The target is an immunoglobulin-like domain-containing protein from Bacillota.

Target sequence: TVSGKTADTAEISVKVPAKTDADQDAVNAEAAKIKSVAEPVKNAINLTLPTVGEGYTITIKSSNNESVIAKDGKITPPSTDTTVKLIFTVKHTVSGKTADTAEISVKVPAKTAKQN

Starting minibinder sequence: QNYEIDYDDMQKVWDKYRPASQANQQLSQQFFVEMVEYMVENGISPDEDIDGLFDDAGLSPEEREAKKIGRAMFREYKKIRRAKRQ

Folding the sequences together gives this model.
Amino acid sequence: TVSGKTADTAEISVKVPAKTDADQDAVNAEAAKIKSVAEPVKNAINLTLPTVGEGYTITIKSSNNESVIAKDGKITPPSTDTTVKLIFTVKHTVSGKTADTAEISVKVPAKTAKQN
Amino acid sequence: QNYEIDYDDMQKVWDKYRPASQANQQLSQQFFVEMVEYMVENGISPDEDIDGLFDDAGLSPEEREAKKIGRAMFREYKKIRRAKRQ
Repeated sequence: TVSGKTADTAEISVKVPAKTDADQDAVNAEAAKIKSVAEPVKNAINLTLPTVGEGYTITIKSSNNESVIAKDGKITPPSTDTTVKLIFTVKHTVSGKTADTAEISVKVPAKTAKQN
Repeated sequence: QNYEIDYDDMQKVWDKYRPASQANQQLSQQFFVEMVEYMVENGISPDEDIDGLFDDAGLSPEEREAKKIGRAMFREYKKIRRAKRQ
């Protein structure tokens, strides 16, 4: 704005974020809680997604190895233990606001070769 | 020696039972996978009724429900495997 000196009101504006960001802050916090994903059991065919709170949903945004873990959660059991890097999107259902998780590594165990 | 798990058929069964397994997808899948592994590891024909071998003793109500769903998926998997052997 114009003059800075009584613009300690600008400090107040920065210090008290707009209430319109409350849903964004909440979904950011929800996504930030997610630091791991359950390691699937050997021969699993579907990834169990991390749990999110009521009012939120979670999906896979990206997988660095879709041949092992696809974005829809399908697992194709690999021949050797394979680590896949995933990013999830958390959505606040009422507002539609979203936030991504950090990149999360998960080991997918090799499918059974020695048990027959 | 060539007997192995058919992951595509497992996926077909999983997709069919996804709504029923929603309450505890991880446990339901674990029971289903365990039953398939047991059948394959022991060379057991999909015609053989071994569903009763998977004892429910000591399971919580949540675990028992998940195992019931896993068993239903296993029966469907066997049905698909039997049809392909014909």

All structures and outcomes here are computed predictions, with no experimental confirmation.

## Design 1

Could M10Q+Q11R+Q25V boost the binder's affinity for the target? No, predicted binding falls sharply. In the starting design, our first reference, M10 and Q11 of helix 1 rest against the target's I45 and K74, while Q25 of helix 2 grazes its N46. The variant has no reliable placement. A polar group beside isoleucine or a positive charge beside lysine could be responsible, but the changes cannot be separated.

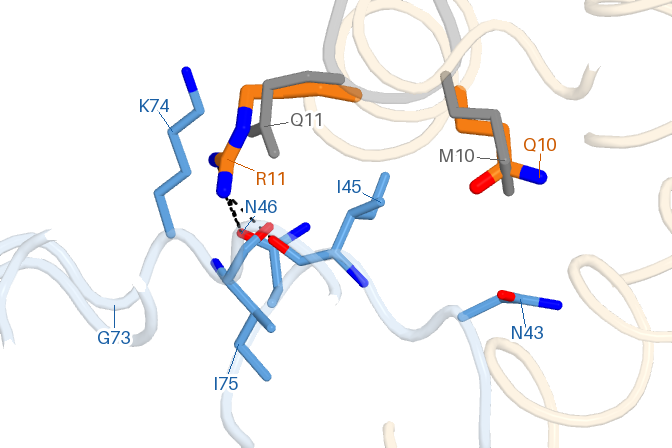
Q11R and M10Q near the target's I45 and K74, with old side chains gray, new ones orange and target residues blue. Here and below, any dashes link polar atoms that lie close in one sampled model; some don't hold up in repeat predictions, and the text doesn't count them.

## Design 2

At a best estimate, does F32I strengthen, weaken or preserve binding? It weakens it greatly, by this estimate. F32 of helix 2 only brushes the target's I45. Isoleucine loses that touch, while the binder's Q22 gains a hydrogen bond to the target's L49 backbone. These contacts hardly explain the drop; perhaps the ring supports the binder's own fold.

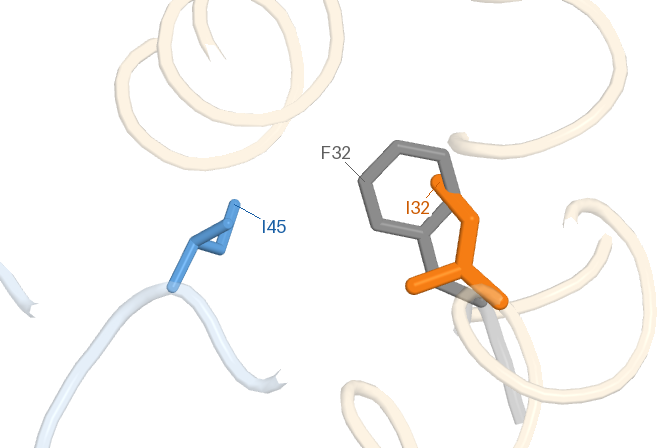
F32I beside the target's I45.

## Design 3

Is there any binding penalty from I5T+R18Q+E37M? Yes, a large predicted one. Loop position 5 loses its contact with the target's N43, and helix 1 position 18 its faint touch on N46. In helix 2, M37 still meets N43 but cannot make glutamate's hydrogen bond. The binder's E41 gains a hydrogen bond to the target's T112, apparently too little to compensate.

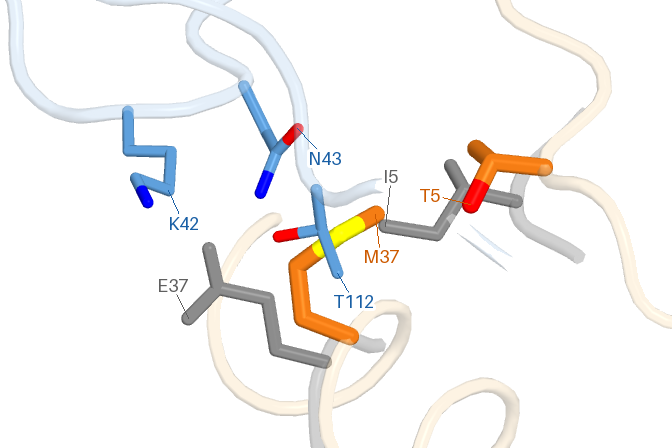
E37M and I5T with the target's K42, N43 and T112.

## Design 4

Is M10L+Q25E+E41L harmful or helpful to the complex? Helpful, the prediction says, and this design becomes the reference. L10 keeps methionine's nonpolar contact with the target's I45. E25 hydrogen-bonds to the target's N46, which glutamine only grazed. L41, in helix 2, lies against the target's T112 and Q115, where glutamate just brushed Q115.

The binder's E37 also switches partners, leaving N43 for a salt bridge with K42 and a hydrogen bond to T112. This design alone cannot divide the credit.

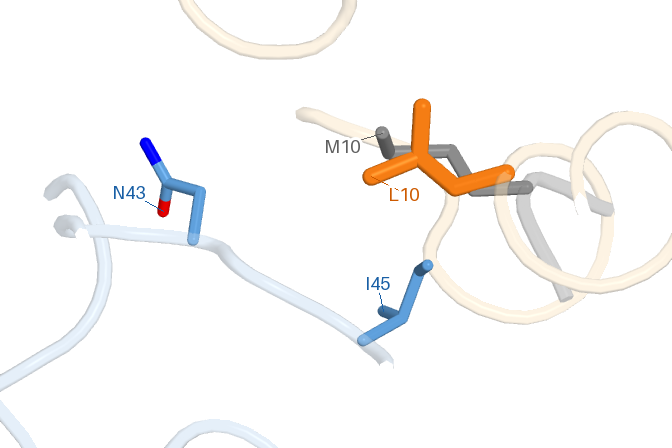
M10L near the target's N43 and I45.

## Design 5

What is the effect of I5L+E25K+L41V on binding? Strongly negative, as modelled. L5 keeps the target's N43 and adds T112, but K25 gives up the hydrogen bond to N46, and the shorter valine at 41 only skims T112. Either loss could outweigh the added contact.

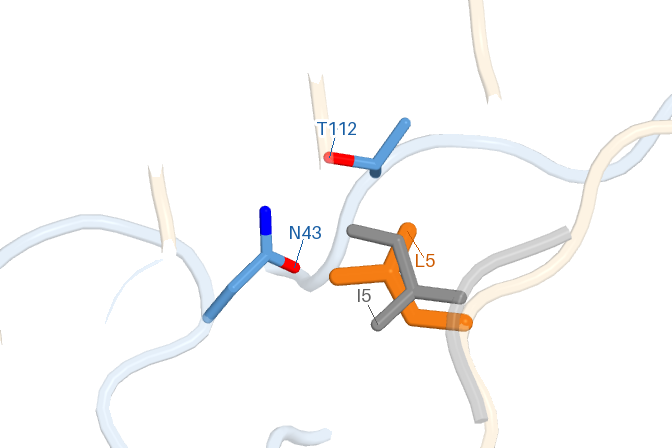
I5L between the target's N43 and T112.

## Design 6

Is Q29S likely to make the binder stickier? No, it is predicted to be far less sticky. Q29 of helix 2 nestles against the target's A44 and N46 and hydrogen-bonds to the backbone of I45 and N46. With serine, the binder finds no dependable position. Serine can form hydrogen bonds, but probably cannot reach these partners.

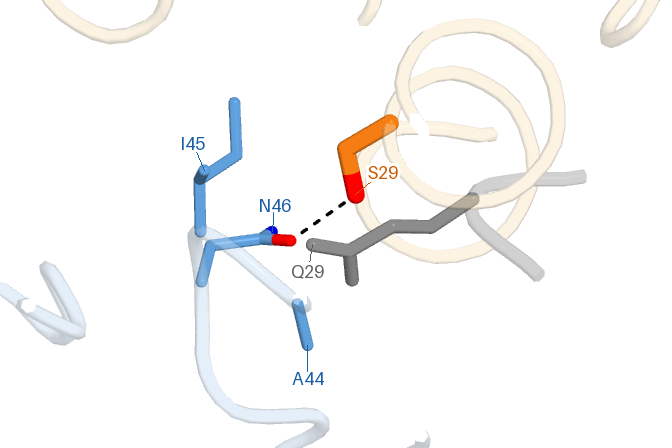
Q29S facing the target's A44, I45 and N46.

## Design 7

Could Q1R boost affinity? No, predicted binding stays about level. Neither glutamine nor arginine holds a lasting target contact from the tip of the binder's opening loop, so the added charge seems to have little to act on. The change is not kept.

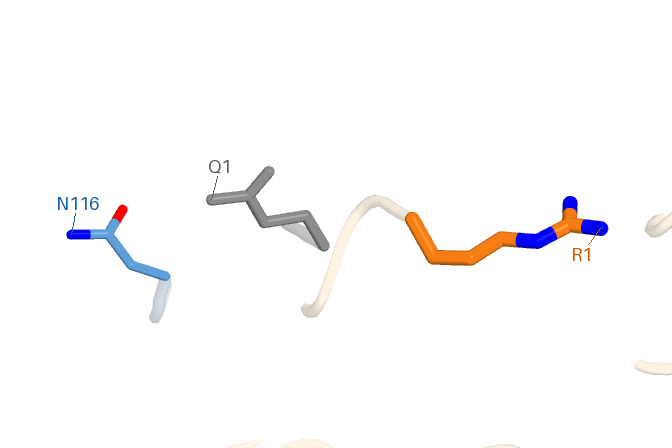
Q1R and the target's N116.

## Design 8

Does Q29Y strengthen, weaken or preserve binding? It weakens it severely, by the computed estimate. Glutamine's hydrogen bonds to the target's I45 and N46 backbone give way to an uncertain pose. Tyrosine has the length serine lacks, but its ring probably cannot reproduce the amide's geometry.

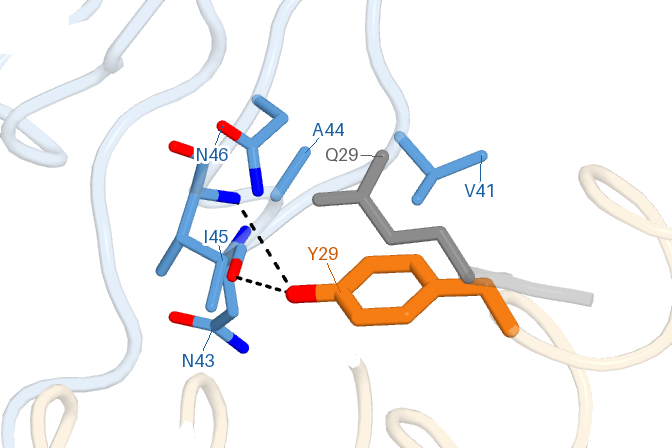
Q29Y with the target's V41 and N43 through N46.

## Design 9

Does Y3R carry a binding penalty? No, it brings a predicted bonus and joins the reference. This loop position keeps its backbone-to-backbone hydrogen bond with the target's Q115, and arginine adds close contact with that residue. Its long, flexible side chain may settle along Q115 more easily than a rigid ring.

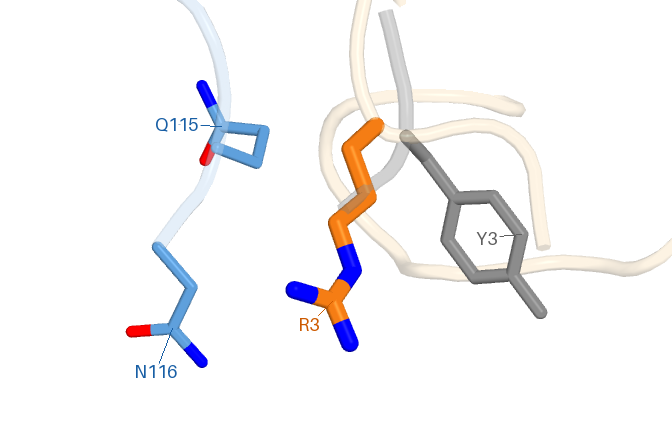
Y3R beside the target's Q115 and N116.

## Design 10

Does Y7M+L10V+E37K harm or help the complex? It is predicted to do considerable harm. In the reference, Y7 of helix 1 hydrogen-bonds to the target's N43 and leans on N43, P77 and K111, while L10 meets I45 and E37 engages K42 and T112. The variant cannot be placed with confidence. It removes a hydroxyl and ring, shortens a nonpolar side chain and reverses the charge facing K42, any of which might matter.

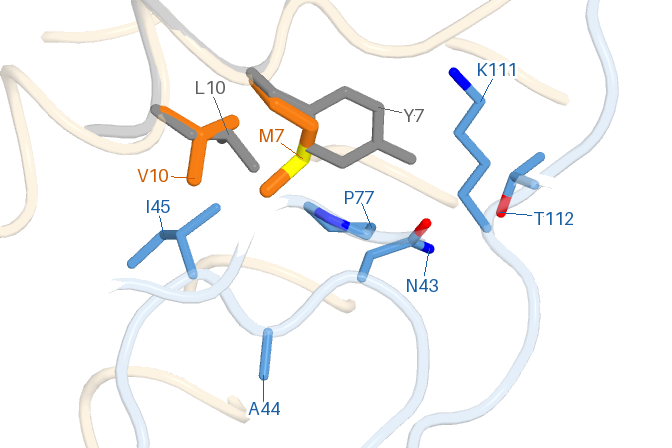
Y7M and L10V, laid onto the earlier design's pose, near the target's N43, I45, P77 and K111.

## Design 11

What does R3E do to binding? The predicted effect is negative. Glutamate loses both arginine's close contact with the target's Q115 and the backbone hydrogen bond. Since tyrosine also supports that bond, a larger side chain, or one without negative charge, may help hold the loop in place.

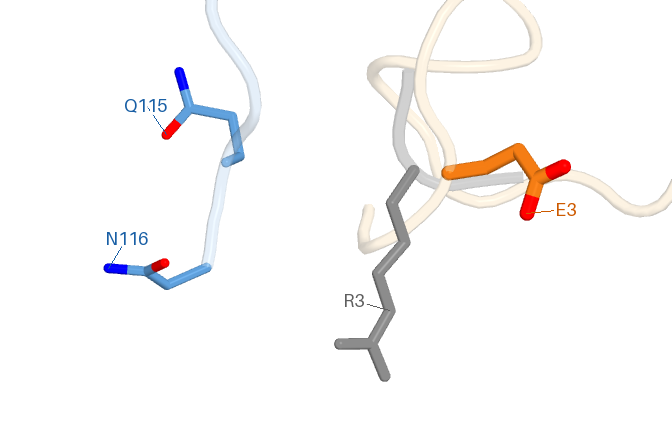
R3E near the target's Q115 and N116.

## Design 12

Is L41F likely to make the binder stickier? No, the modelled grip is much weaker. Leucine sits against the target's T112 and Q115, whereas phenylalanine only brushes Q115. Both are nonpolar, so shape seems to matter, with the ring fitting poorly.

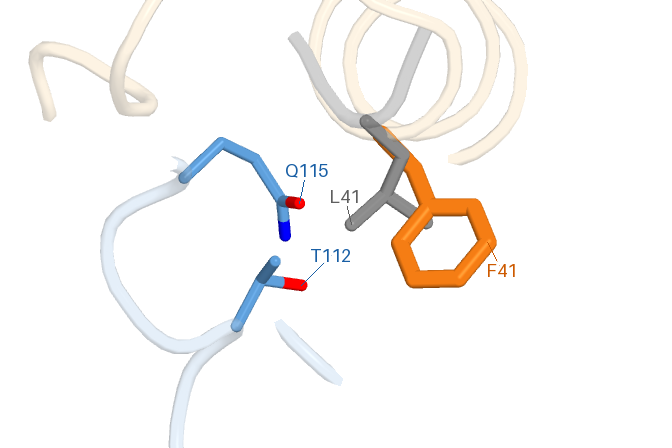
L41F opposite the target's T112 and Q115.

## Design 13

Could E25G raise affinity? No, expected binding drops steeply. Glycine removes the side chain that hydrogen-bonds to the target's N46, and no convincing bound arrangement remains. It may also loosen helix 2, so the lost bond need not be the whole explanation.

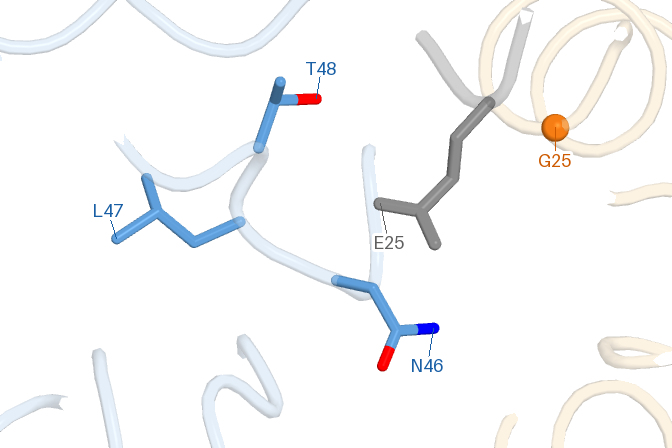
E25G near the target's N46, L47 and T48.

## Design 14

Would you expect Q29W to strengthen, weaken or preserve binding? It greatly weakens it, according to the prediction. Glutamine fits against the target's A44, I45 and N46 while bonding to their stretch of backbone; tryptophan leaves the pose unresolved. With small and aromatic replacements all faring poorly, this site seems to need glutamine's reach and slim amide together.

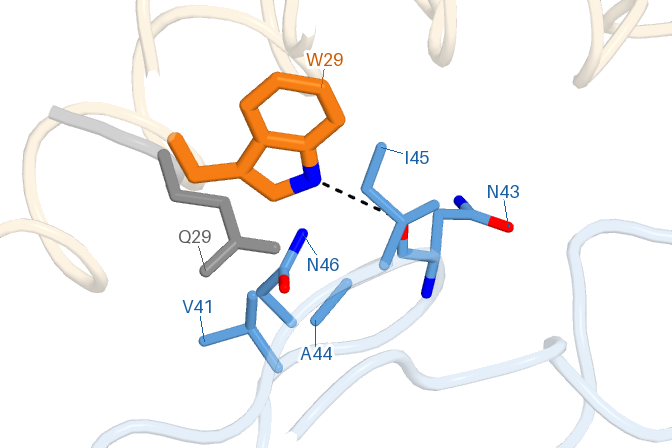
Q29W with the target's V41 and N43 through N46.

## Design 15

Is there a binding penalty from L41E? Yes, one is predicted. Restoring glutamate trades leucine's snug fit against the target's T112 and Q115 for glancing contacts with those residues and K42, although the binder's E37 gains packing against K42. This isolated reversal suggests that leucine contributes to the gain in design 4.

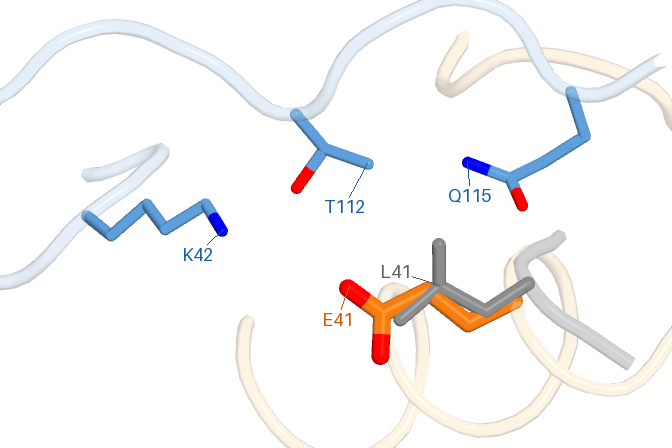
L41E among the target's K42, T112 and Q115.

## Design 16

Is Q30N harmful or helpful? Neither; it is roughly neutral in the prediction. The shorter amide at this helix 2 position still meets the target's V41, though the binder's Q29 loses its packing against I45. The site seems to tolerate the shortening, and the reference keeps Q30.

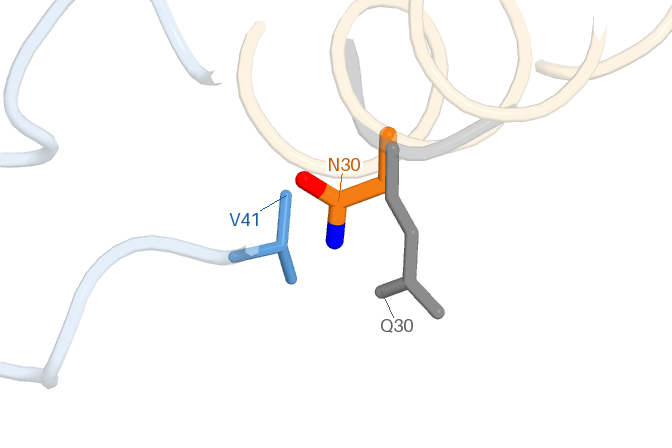
Q30N beside the target's V41.

## What this target wants

The best design is design 9, which carries Y3R+M10L+Q25E+E41L. Its interface is modelled with confidence, and its predicted binding is far better than the starting design's.

Final sequence: QNREIDYDDLQKVWDKYRPASQANEQLSQQFFVEMVEYMVLNGISPDEDIDGLFDDAGLSPEEREAKKIGRAMFREYKKIRRAKRQ

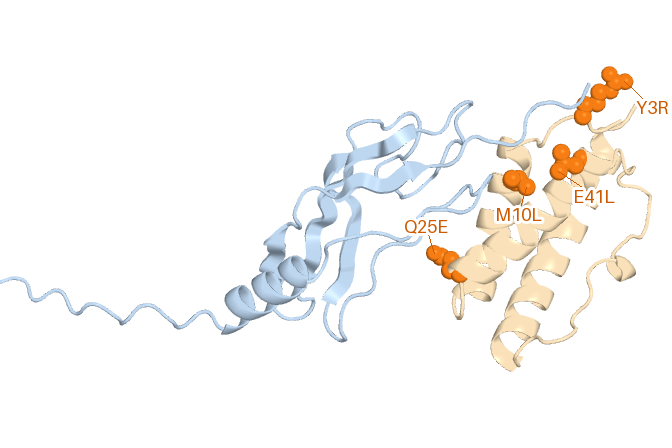
The final complex, with the target pale blue, the binder pale orange and side chains that differ from the start as orange spheres.

The predictions favor a binder that grips the target's loops from V41 to T48 and from K111 to Q115. Single changes argue most clearly for glutamine at binder position 29, bonding to the I45 and N46 backbone, and for glutamate at 25, bonding to N46. They also favor leucine at 41 against T112 and Q115, arginine at 3 along Q115, and keeping phenylalanine at 32.

Other preferences rest on contacts and combined changes, so they are less certain: tyrosine at 7 for the target's N43, P77 and K111, leucine at 10 for I45, and glutamate at 37 for K42 and T112. The binder's W14 covers I45 and N46 but is never varied.

Positions 1 and 30 tolerate the one change tried at each. The predictions argue against serine or aromatic rings at 29, glycine at 25, isoleucine at 32, glutamate at 3, and phenylalanine or glutamate at 41.